Mutations in an antibody Fv modelled against a DNA-packaging protein

The starting design was an antibody Fv that sat against helices and adjoining loops of its target, a DNA-packaging protein, with VH supplying most of the contact. All structures and outcomes described here were computed, and none was tested by experiment.

Target sequence: MAVGDEYLASVRHSVRLSSTVHDGELTDLINAARADLVLGGVLEAKANDETDPLIKKAVTTYVKAEFGLDNEDADRLRASYKEQRNGLSLSDSYIAAEGG

Starting design: VH: QVQLVQSGAEVKKPGASVKVSCKASGYTFTDYFINWMRQAPGQGLEWMGWILPSIDYATYADKFQGRVTFTLDTSISTAYMELSRLRSDDTAVYYCARLVPRVSRRRIDKWGQGTLVTVSS VL: DVVMTQSPLSLPVTLGQPASISCRSSQSLLYINGLTDLHWYLQKPGQSPQLLIYLGSNRYWGVPDRFSGSGSGTDFTLKISRVEAEDVGVYYCMQILGLTFTFGQGTKLEIK

In silico complex, binder last:
């Protein structure tokens, strides 16, 4: 469940940071995004798959939206994240099979 | 068979802490969120937060931030809620409940029996 | 935070008559694929809450068909077509949209 170093570094770069000072906040936001995907029906194994490019894009978009105090792009990024989450939550590859 | 069985009633003094357990059975524990709620005598239901067993992440309602901690022991399918620095207005019945995280069946559907915590001098 | 407001807070009803409980949210509860993230619970005296309606209008397993939920956006209604003695208790609406959840204040249904 730990966030991998390479994954964290990629997310750090996406918010234009080179310092690790904010890694605690970034890790918390990555895990918040993962929890939100699972709350929407994405399998936890998929939400935690750091090699999946669609998951990575969704997680990165969430973190970009929520990181920092005065993000003028926050509403646009939140809308983009929700579209990505909705697409994942309706894709058979990312959710539990029907039934049980 | 889906059951959530909570630990027994507690009597505590102000300033103490309480830890309530919630043992799950009849389903795959790590696939569902565990929510915690409380209800003071004669009052409505109040959501305290949730924890997802498979992710190192919990969320707490603002009112409880800094005083409540949710933990798990997945080896025995048990969730815990610890509330610290107790006050008399923390006297309540505390409930655990599971959330189904599937889009078309999204709901909190099973509740524990409740645990009365009484805080009195 | 999403504020959930119920009305009425006290609902005395004559046995056999219909009852209606309103719930209003401070923001839209529209979720994925047109689903509405609004749920209804009944807490009978001395018992844990029980799920009645999930996702706006779906009756949970074992819930009688005299219970129905409707509404969308920010305005929601729970209806009981014919109140029975076993329906006594406190009714709560709840939203589970996003990461933080909230209940309405509760509506106490009593037989008058």
């Amino acid at each position: 469940m730990a966030v991998g170093d390479e994954y964290l570094a990629s997310v750090r770069h996406s918010v234009r940071l080179s310092s690790t000072v904010h890694d605690g906040e970034l890790t918390d936001l990555i895990n918040a995004a993962r929890a939100d995907l699972v709350l929407g029906g994405v399998l936890e194994a998929k939400a935690n798959d750091e090699t999946d490019p669609l998951i990575k894009k969704a997680v990165t978009t969430y973190v970009k939206a929520e990181f920092g105090l005065d993000n003028e792009d926050a509403d646009r990024l939140r809308a983009s994240y929700k579209e990505q989450r909705n697409g994942l939550s309706l894709s058979d590859s990312y959710i539990a099979a029907e039934g049980g | 068979q889906v059951q959530l069985v909570q630990s027994g009633a507690e009597v505590k003094k102000p300033g103490a802490s309480v830890k309530v357990s919630c043992k799950a059975s009849g389903y795959t524990f790590t696939d569902y969120f565990i929510n915690w709620m409380r209800q003071a005598p004669g009052q409505g239901l109040e959501w305290m937060g949730w924890i997802l067993p498979s992710i190192d992440y919990a969320t707490y309602a603002d009112k409880f931030q800094g005083r409540v901690t949710f933990t798990l022991d997945t080896s025995i399918s048990t969730a815990y809620m610890e509330l610290s620095r107790l006050r008399s207005d923390d006297t309540a019945v505390y409930y655990c409940a599971r959330l189904v995280p599937r889009v078309s069946r999204r709901r909190i559907d099973k509740w524990g029996q409740g645990t009365l915590v009484t805080v009195s001098s | 935070d999403v504020v959930m407001t119920q009305s009425p807070l006290s609902l005395p009803v004559t046995l056999g008559q219909p009852a209606s409980i309103s719930c209003r949210s401070s923001q839209s509860l529209l979720y994925i694929n047109g689903l509405t993230d609004l749920h209804w619970y009944l807490q009978k005296p001395g018992q844990s809450p029980q799920l009645l309606i999930y996702l706006g209008s779906n009756r949970y397993w074992g819930v009688p068909d005299r219970f129905s939920g409707s509404g969308s956006g920010t305005d929601f209604t729970l209806k009981i077509s014919r109140v029975e003695a076993e329906d006594v208790g406190v009714y709560y609406c709840m939203q589970i949209l996003g990461l933080t959840f909230t209940f309405g204040q509760g509506t106490k249904l009593e037989i008058k």

Numbering runs sequentially along each chain. VH Phe33 of CDR-H1 and VH Trp50, Leu52, Ile55 and Tyr57 of CDR-H2 covered a helical stretch from target Asn31 to Leu39. CDR-H3 made hydrogen bonds to the target backbone at the end of that stretch and at the C-terminal tail. In CDR-L1, VL Ile32 and Asn33 rested on another helical patch, around target Ser89 and Leu90. This design was the initial running best.

The first candidate combined VH Ile55→His with VL Phe101→Leu, and its predicted binding was weaker. The isoleucine had lain against target Asn31, Arg34 and Ala35, while the phenylalanine, in CDR-L3, had grazed target Leu39. The candidate could not be placed reliably, so its contacts were unknown. A polar ring on the helix or a smaller side chain near the leucine could each have been responsible.

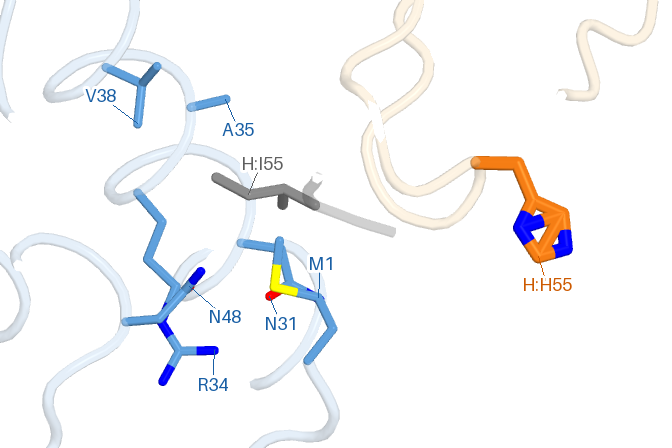
VH Ile55→His overlaid on the earlier pose near target Asn31, Arg34 and Ala35, with the old side chain gray, the new one orange and target residues blue. Throughout, dashed lines are the polar contacts of just the one model drawn; the discussion ignores those that don't recur across predictions.

Pairing VH Phe33→Met with VL Ile32→Phe was computed to be highly unfavorable. The aromatic ring had covered target Val38 and Leu39, and the isoleucine had met target Ser89 and Leu90. No dependable pose emerged. Both replacements were nonpolar, which suggested that shape mattered at one or both sites.

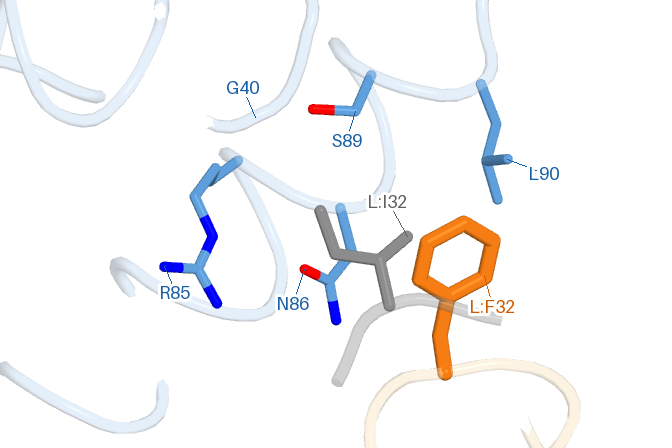
VL Ile32→Phe overlaid on the earlier pose beside target Asn86, Ser89 and Leu90.

VH Tyr57→Leu with VH Arg106→Met was expected to hurt binding greatly. The tyrosine had spanned target Asn31, Ala32 and Ala35, and the CDR-H3 arginine had both leaned on target Leu39 and hydrogen-bonded to its backbone. The new arrangement was uncertain, but leucine offers less surface than tyrosine, and a methionine side chain cannot donate that bond.

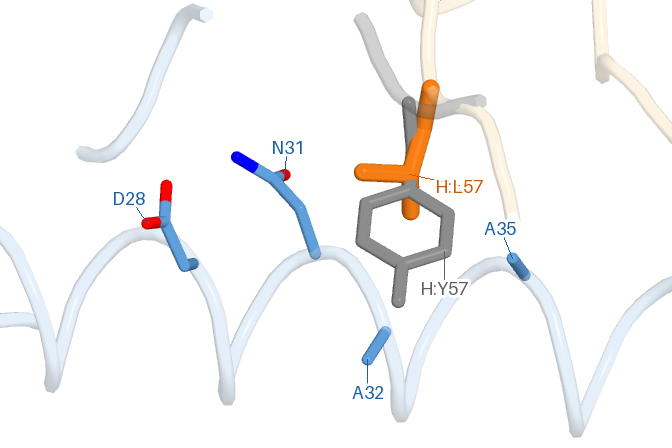
VH Tyr57→Leu with target Asp28, Asn31, Ala32 and Ala35.

With VH Ile55→Leu and VL Asn33→Trp, predicted binding was essentially unchanged. The leucine met target Met1 and Glu44 in place of Asn31, Arg34 and Ala35, while the tryptophan kept target Leu90 and reached Ile95. A close approach of like charges between VH Asp31 and target Glu44 disappeared, but so did the contact of VL Ile32 with target Leu90. Gains and losses may have cancelled, and neither mutation was kept.

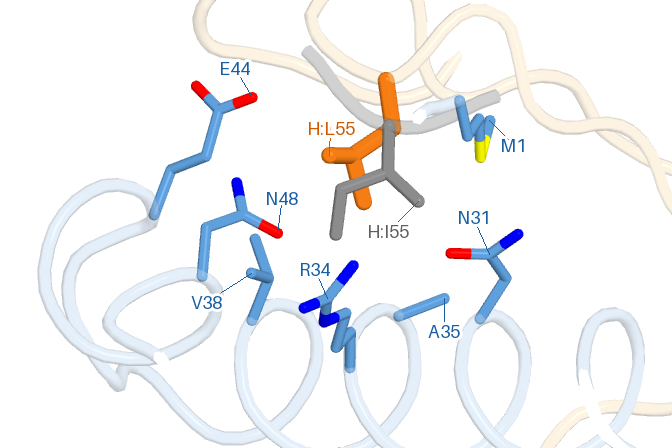
VH Ile55→Leu among target Met1, Asn31, Arg34, Ala35 and Glu44.

Predicted binding was much weaker for VH Phe33→Leu together with VL Gly98→Ala. The first mutation removed the ring from target Val38 and Leu39, and the second added a methyl group where CDR-L3 had only brushed that same leucine. Without a reliable pose, lost packing could not be distinguished from crowding or backbone strain.

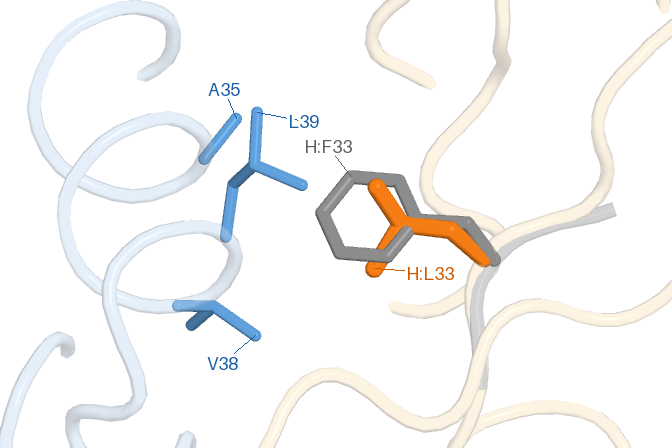
VH Phe33→Leu facing target Ala35, Val38 and Leu39.

VH Phe33→Tyr, made alone, was computed to be strongly unfavorable. It added only a hydroxyl to the ring that had covered target Val38 and Leu39, yet the complex no longer took a well-defined arrangement. This nonpolar site probably had neither room nor a hydrogen-bond partner for the extra group. The methionine and leucine results were also consistent with a close fit around phenylalanine.

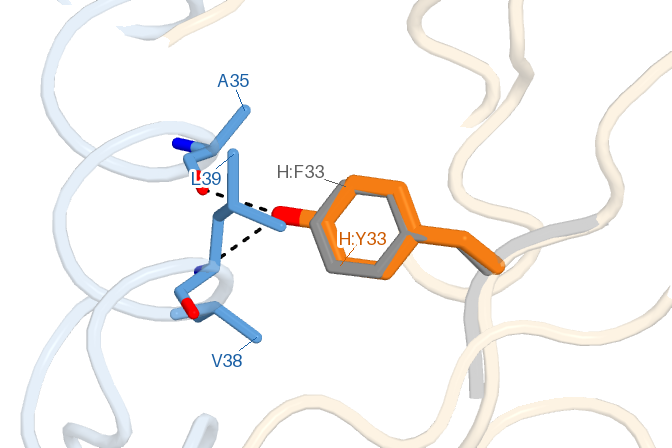
VH Phe33→Tyr facing target Ala35, Val38 and Leu39.

In CDR-H3, VH Val103→Pro weakened predicted binding. The valine had made only glancing contact with target Gly40, Gly41 and Ser89, and the candidate's placement was uncertain, so contacts explained little. Proline restricts the backbone and lacks an amide hydrogen, which may have disturbed the loop.

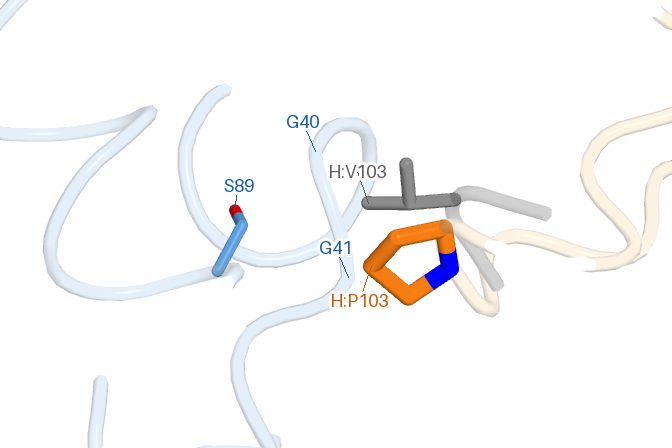
VH Val103→Pro near target Gly40, Gly41 and Ser89.

VH Arg102→Phe made no appreciable difference to computed binding. A hydrogen bond to the backbone of target Gly99 gave way to packing against target Ala96. Elsewhere, VL Tyr31 gained a hydrogen bond to the backbone of target Gly40, VH Pro101 lost its backbone bond with target Gly41, and VL Leu99 left target Asp36. The tail seemed to accept either kind of contact, and the starting design remained the running best.

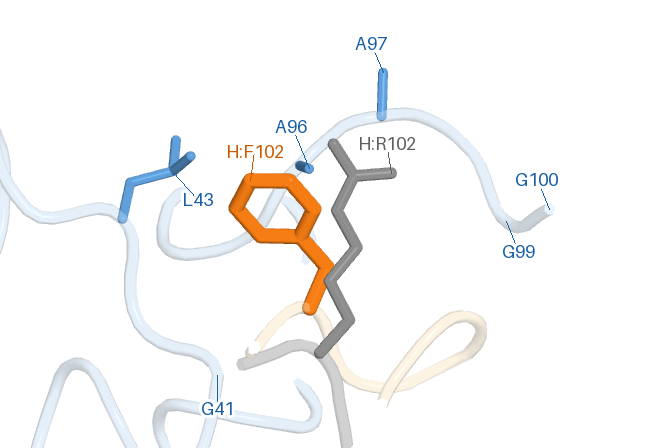
VH Arg102→Phe with target Gly41, Ala96 and Gly99.

VL Tyr31→Phe made predicted binding much stronger. The CDR-L1 tyrosine had only skimmed target Leu39 and Gly40, whereas the phenylalanine settled against Gly40. Glycine leaves its backbone open to a flat ring, and removing the hydroxyl may have allowed a closer approach without the cost of burying a polar group. The gain came despite loss of the backbone bond between VH Pro101 and target Gly41. This candidate became the running best.

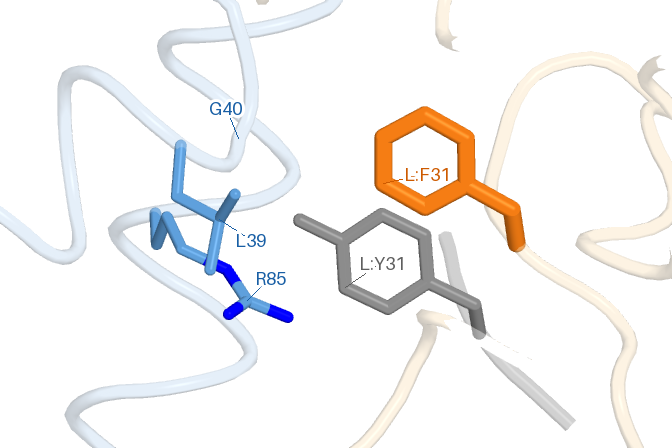
VL Tyr31→Phe beside target Leu39, Gly40 and Arg85.

On that background, VL Phe101→Ile was expected to hurt. The phenylalanine now rested on target Leu39, but isoleucine held no consistent contact with the target, probably for lack of reach. VH Ser54 also lost a hydrogen bond to target Glu44, and VH Ile55 lost contact with target Asn31, suggesting a shift across the interface.

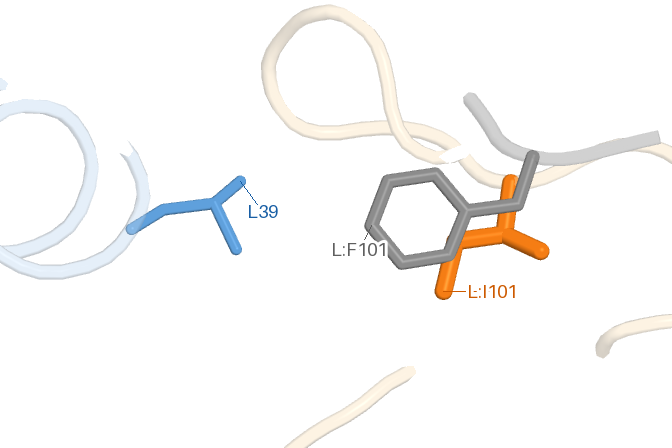
VL Phe101→Ile next to target Leu39.

A candidate carrying VH Phe33→Gln and VH Tyr57→Phe had far weaker predicted binding. A polar amide replaced the ring on target Val38 and Leu39, and the ring over target Asn31, Ala32 and Ala35 lost its hydroxyl. No trustworthy pose was obtained. The earlier sensitivity of VH Phe33 made glutamine the likelier cause, although the two effects were not separated.

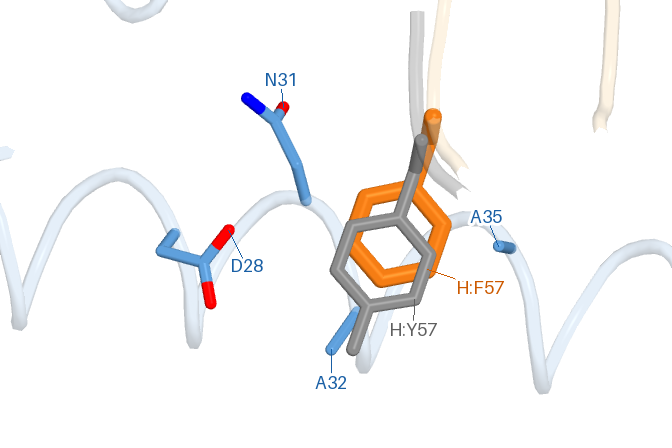
VH Tyr57→Phe overlaid on the earlier pose with target Asp28, Asn31, Ala32 and Ala35.

VH Leu52→Tyr with VH Ile55→Val was computed to be very unfavorable. The tyrosine retained the leucine's contacts with target Ala35 and Val38. The valine, however, only grazed target Asn31, Ala35 and Asn48, where isoleucine had sat against Asn31, Arg34 and Ala35. VH Tyr57 also lost target Ala35. A larger residue beside a smaller one may have spoiled the fit of CDR-H2 along the helix.

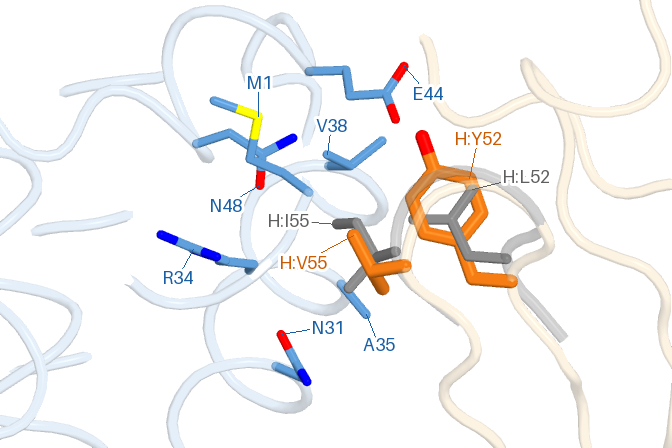
VH Leu52→Tyr and VH Ile55→Val with target Asn31, Arg34, Ala35, Val38 and Asn48.

Predicted binding fell sharply with VL Ile32→Gly. In the running best, the isoleucine had covered target Asn86, Ser89 and Leu90, and without it the Fv could not be positioned with confidence. Glycine removed the packing surface and may also have loosened CDR-L1.

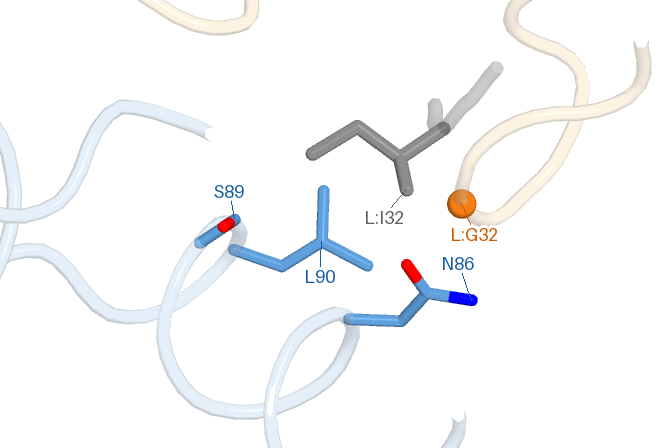
VL Ile32→Gly opposite target Asn86, Ser89 and Leu90.

Together, VH Ser104→Arg and VL Asn33→Leu were expected to help. The CDR-H3 serine had hydrogen-bonded to target Glu98; the arginine bonded to it through the backbone and also lay against it, placing a positive charge near the acid. The leucine kept the asparagine's contact with target Leu90, plausibly as a better nonpolar match. Neither mutation could be credited alone, and both were carried into the new running best.

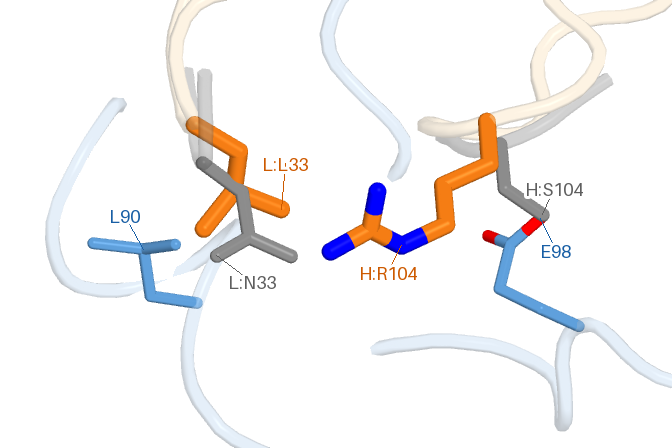
VH Ser104→Arg and VL Asn33→Leu with target Glu98 and Leu90.

Combining VH Phe33→Leu with VL Ile32→Leu left predicted binding much weaker. The original residues had covered target Val38 and Leu39, and target Asn86, Ser89 and Leu90, respectively. Their replacements gave no reliable structure to inspect. Both positions had been sensitive to single mutations, so the missing ring or the shifted branch point could each have contributed.

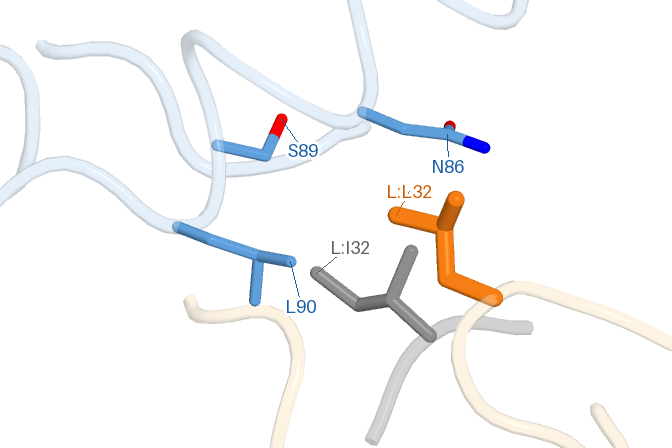
VL Ile32→Leu opposite target Asn86, Ser89 and Leu90.

VH Ser54→Val, in CDR-H2, was computed to be strongly unfavorable. Valine preserved the serine's packing against target Glu44 and added a backbone-to-backbone hydrogen bond with target Met1, so the contacts did not account for the result. A branched, nonpolar group may have suited the neighboring carboxylate less well than a small hydroxyl.

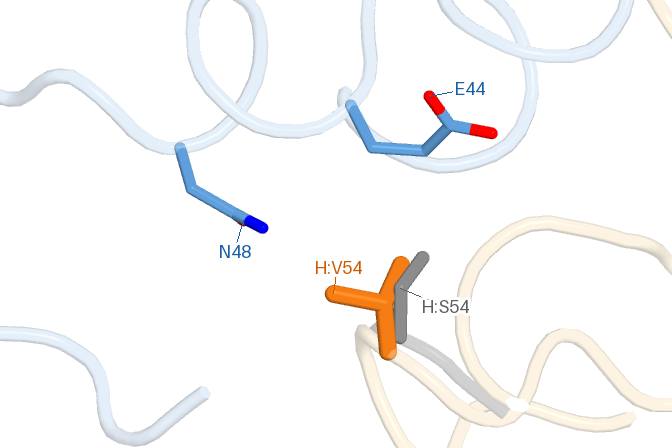
VH Ser54→Val beside target Glu44 and Asn48.

The best design overall carried VL Tyr31→Phe, VL Asn33→Leu and VH Ser104→Arg. Its predicted binding was much stronger than that of the starting design, and its interface was modelled with moderate confidence.

Final design: VH: QVQLVQSGAEVKKPGASVKVSCKASGYTFTDYFINWMRQAPGQGLEWMGWILPSIDYATYADKFQGRVTFTLDTSISTAYMELSRLRSDDTAVYYCARLVPRVRRRRIDKWGQGTLVTVSS VL: DVVMTQSPLSLPVTLGQPASISCRSSQSLLFILGLTDLHWYLQKPGQSPQLLIYLGSNRYWGVPDRFSGSGSGTDFTLKISRVEAEDVGVYYCMQILGLTFTFGQGTKLEIK

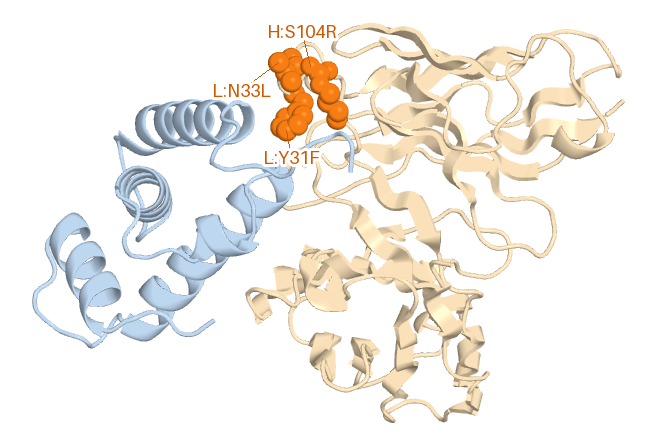
The whole final complex, with the target pale blue, the binder pale orange and the side chains that differ from the start as orange spheres.

For this target, the predictions favored closely fitted nonpolar side chains around target Ala35, Val38, Leu39 and Gly40. The clearest preferences were for phenylalanine at VH 33, VL 31 and VL 101: it was favored over tyrosine at the first two positions and over isoleucine at the third. On the patch around target Leu90 they favored VL Ile32, and beside target Glu44 the small, polar VH Ser54.

Paired mutations gave less direct support for keeping VH Leu52, Ile55 and Tyr57 along the helix and VH Arg106 at the backbone of target Leu39. The same caution applied to VL Leu33 on target Leu90 and VH Arg104 at target Glu98. VH 102 tolerated either arginine or phenylalanine. The predictions argued against hydroxyls on the rings flanking target Leu39, against shrinking the main packing residues, and against proline at VH 103 or valine at VH 54.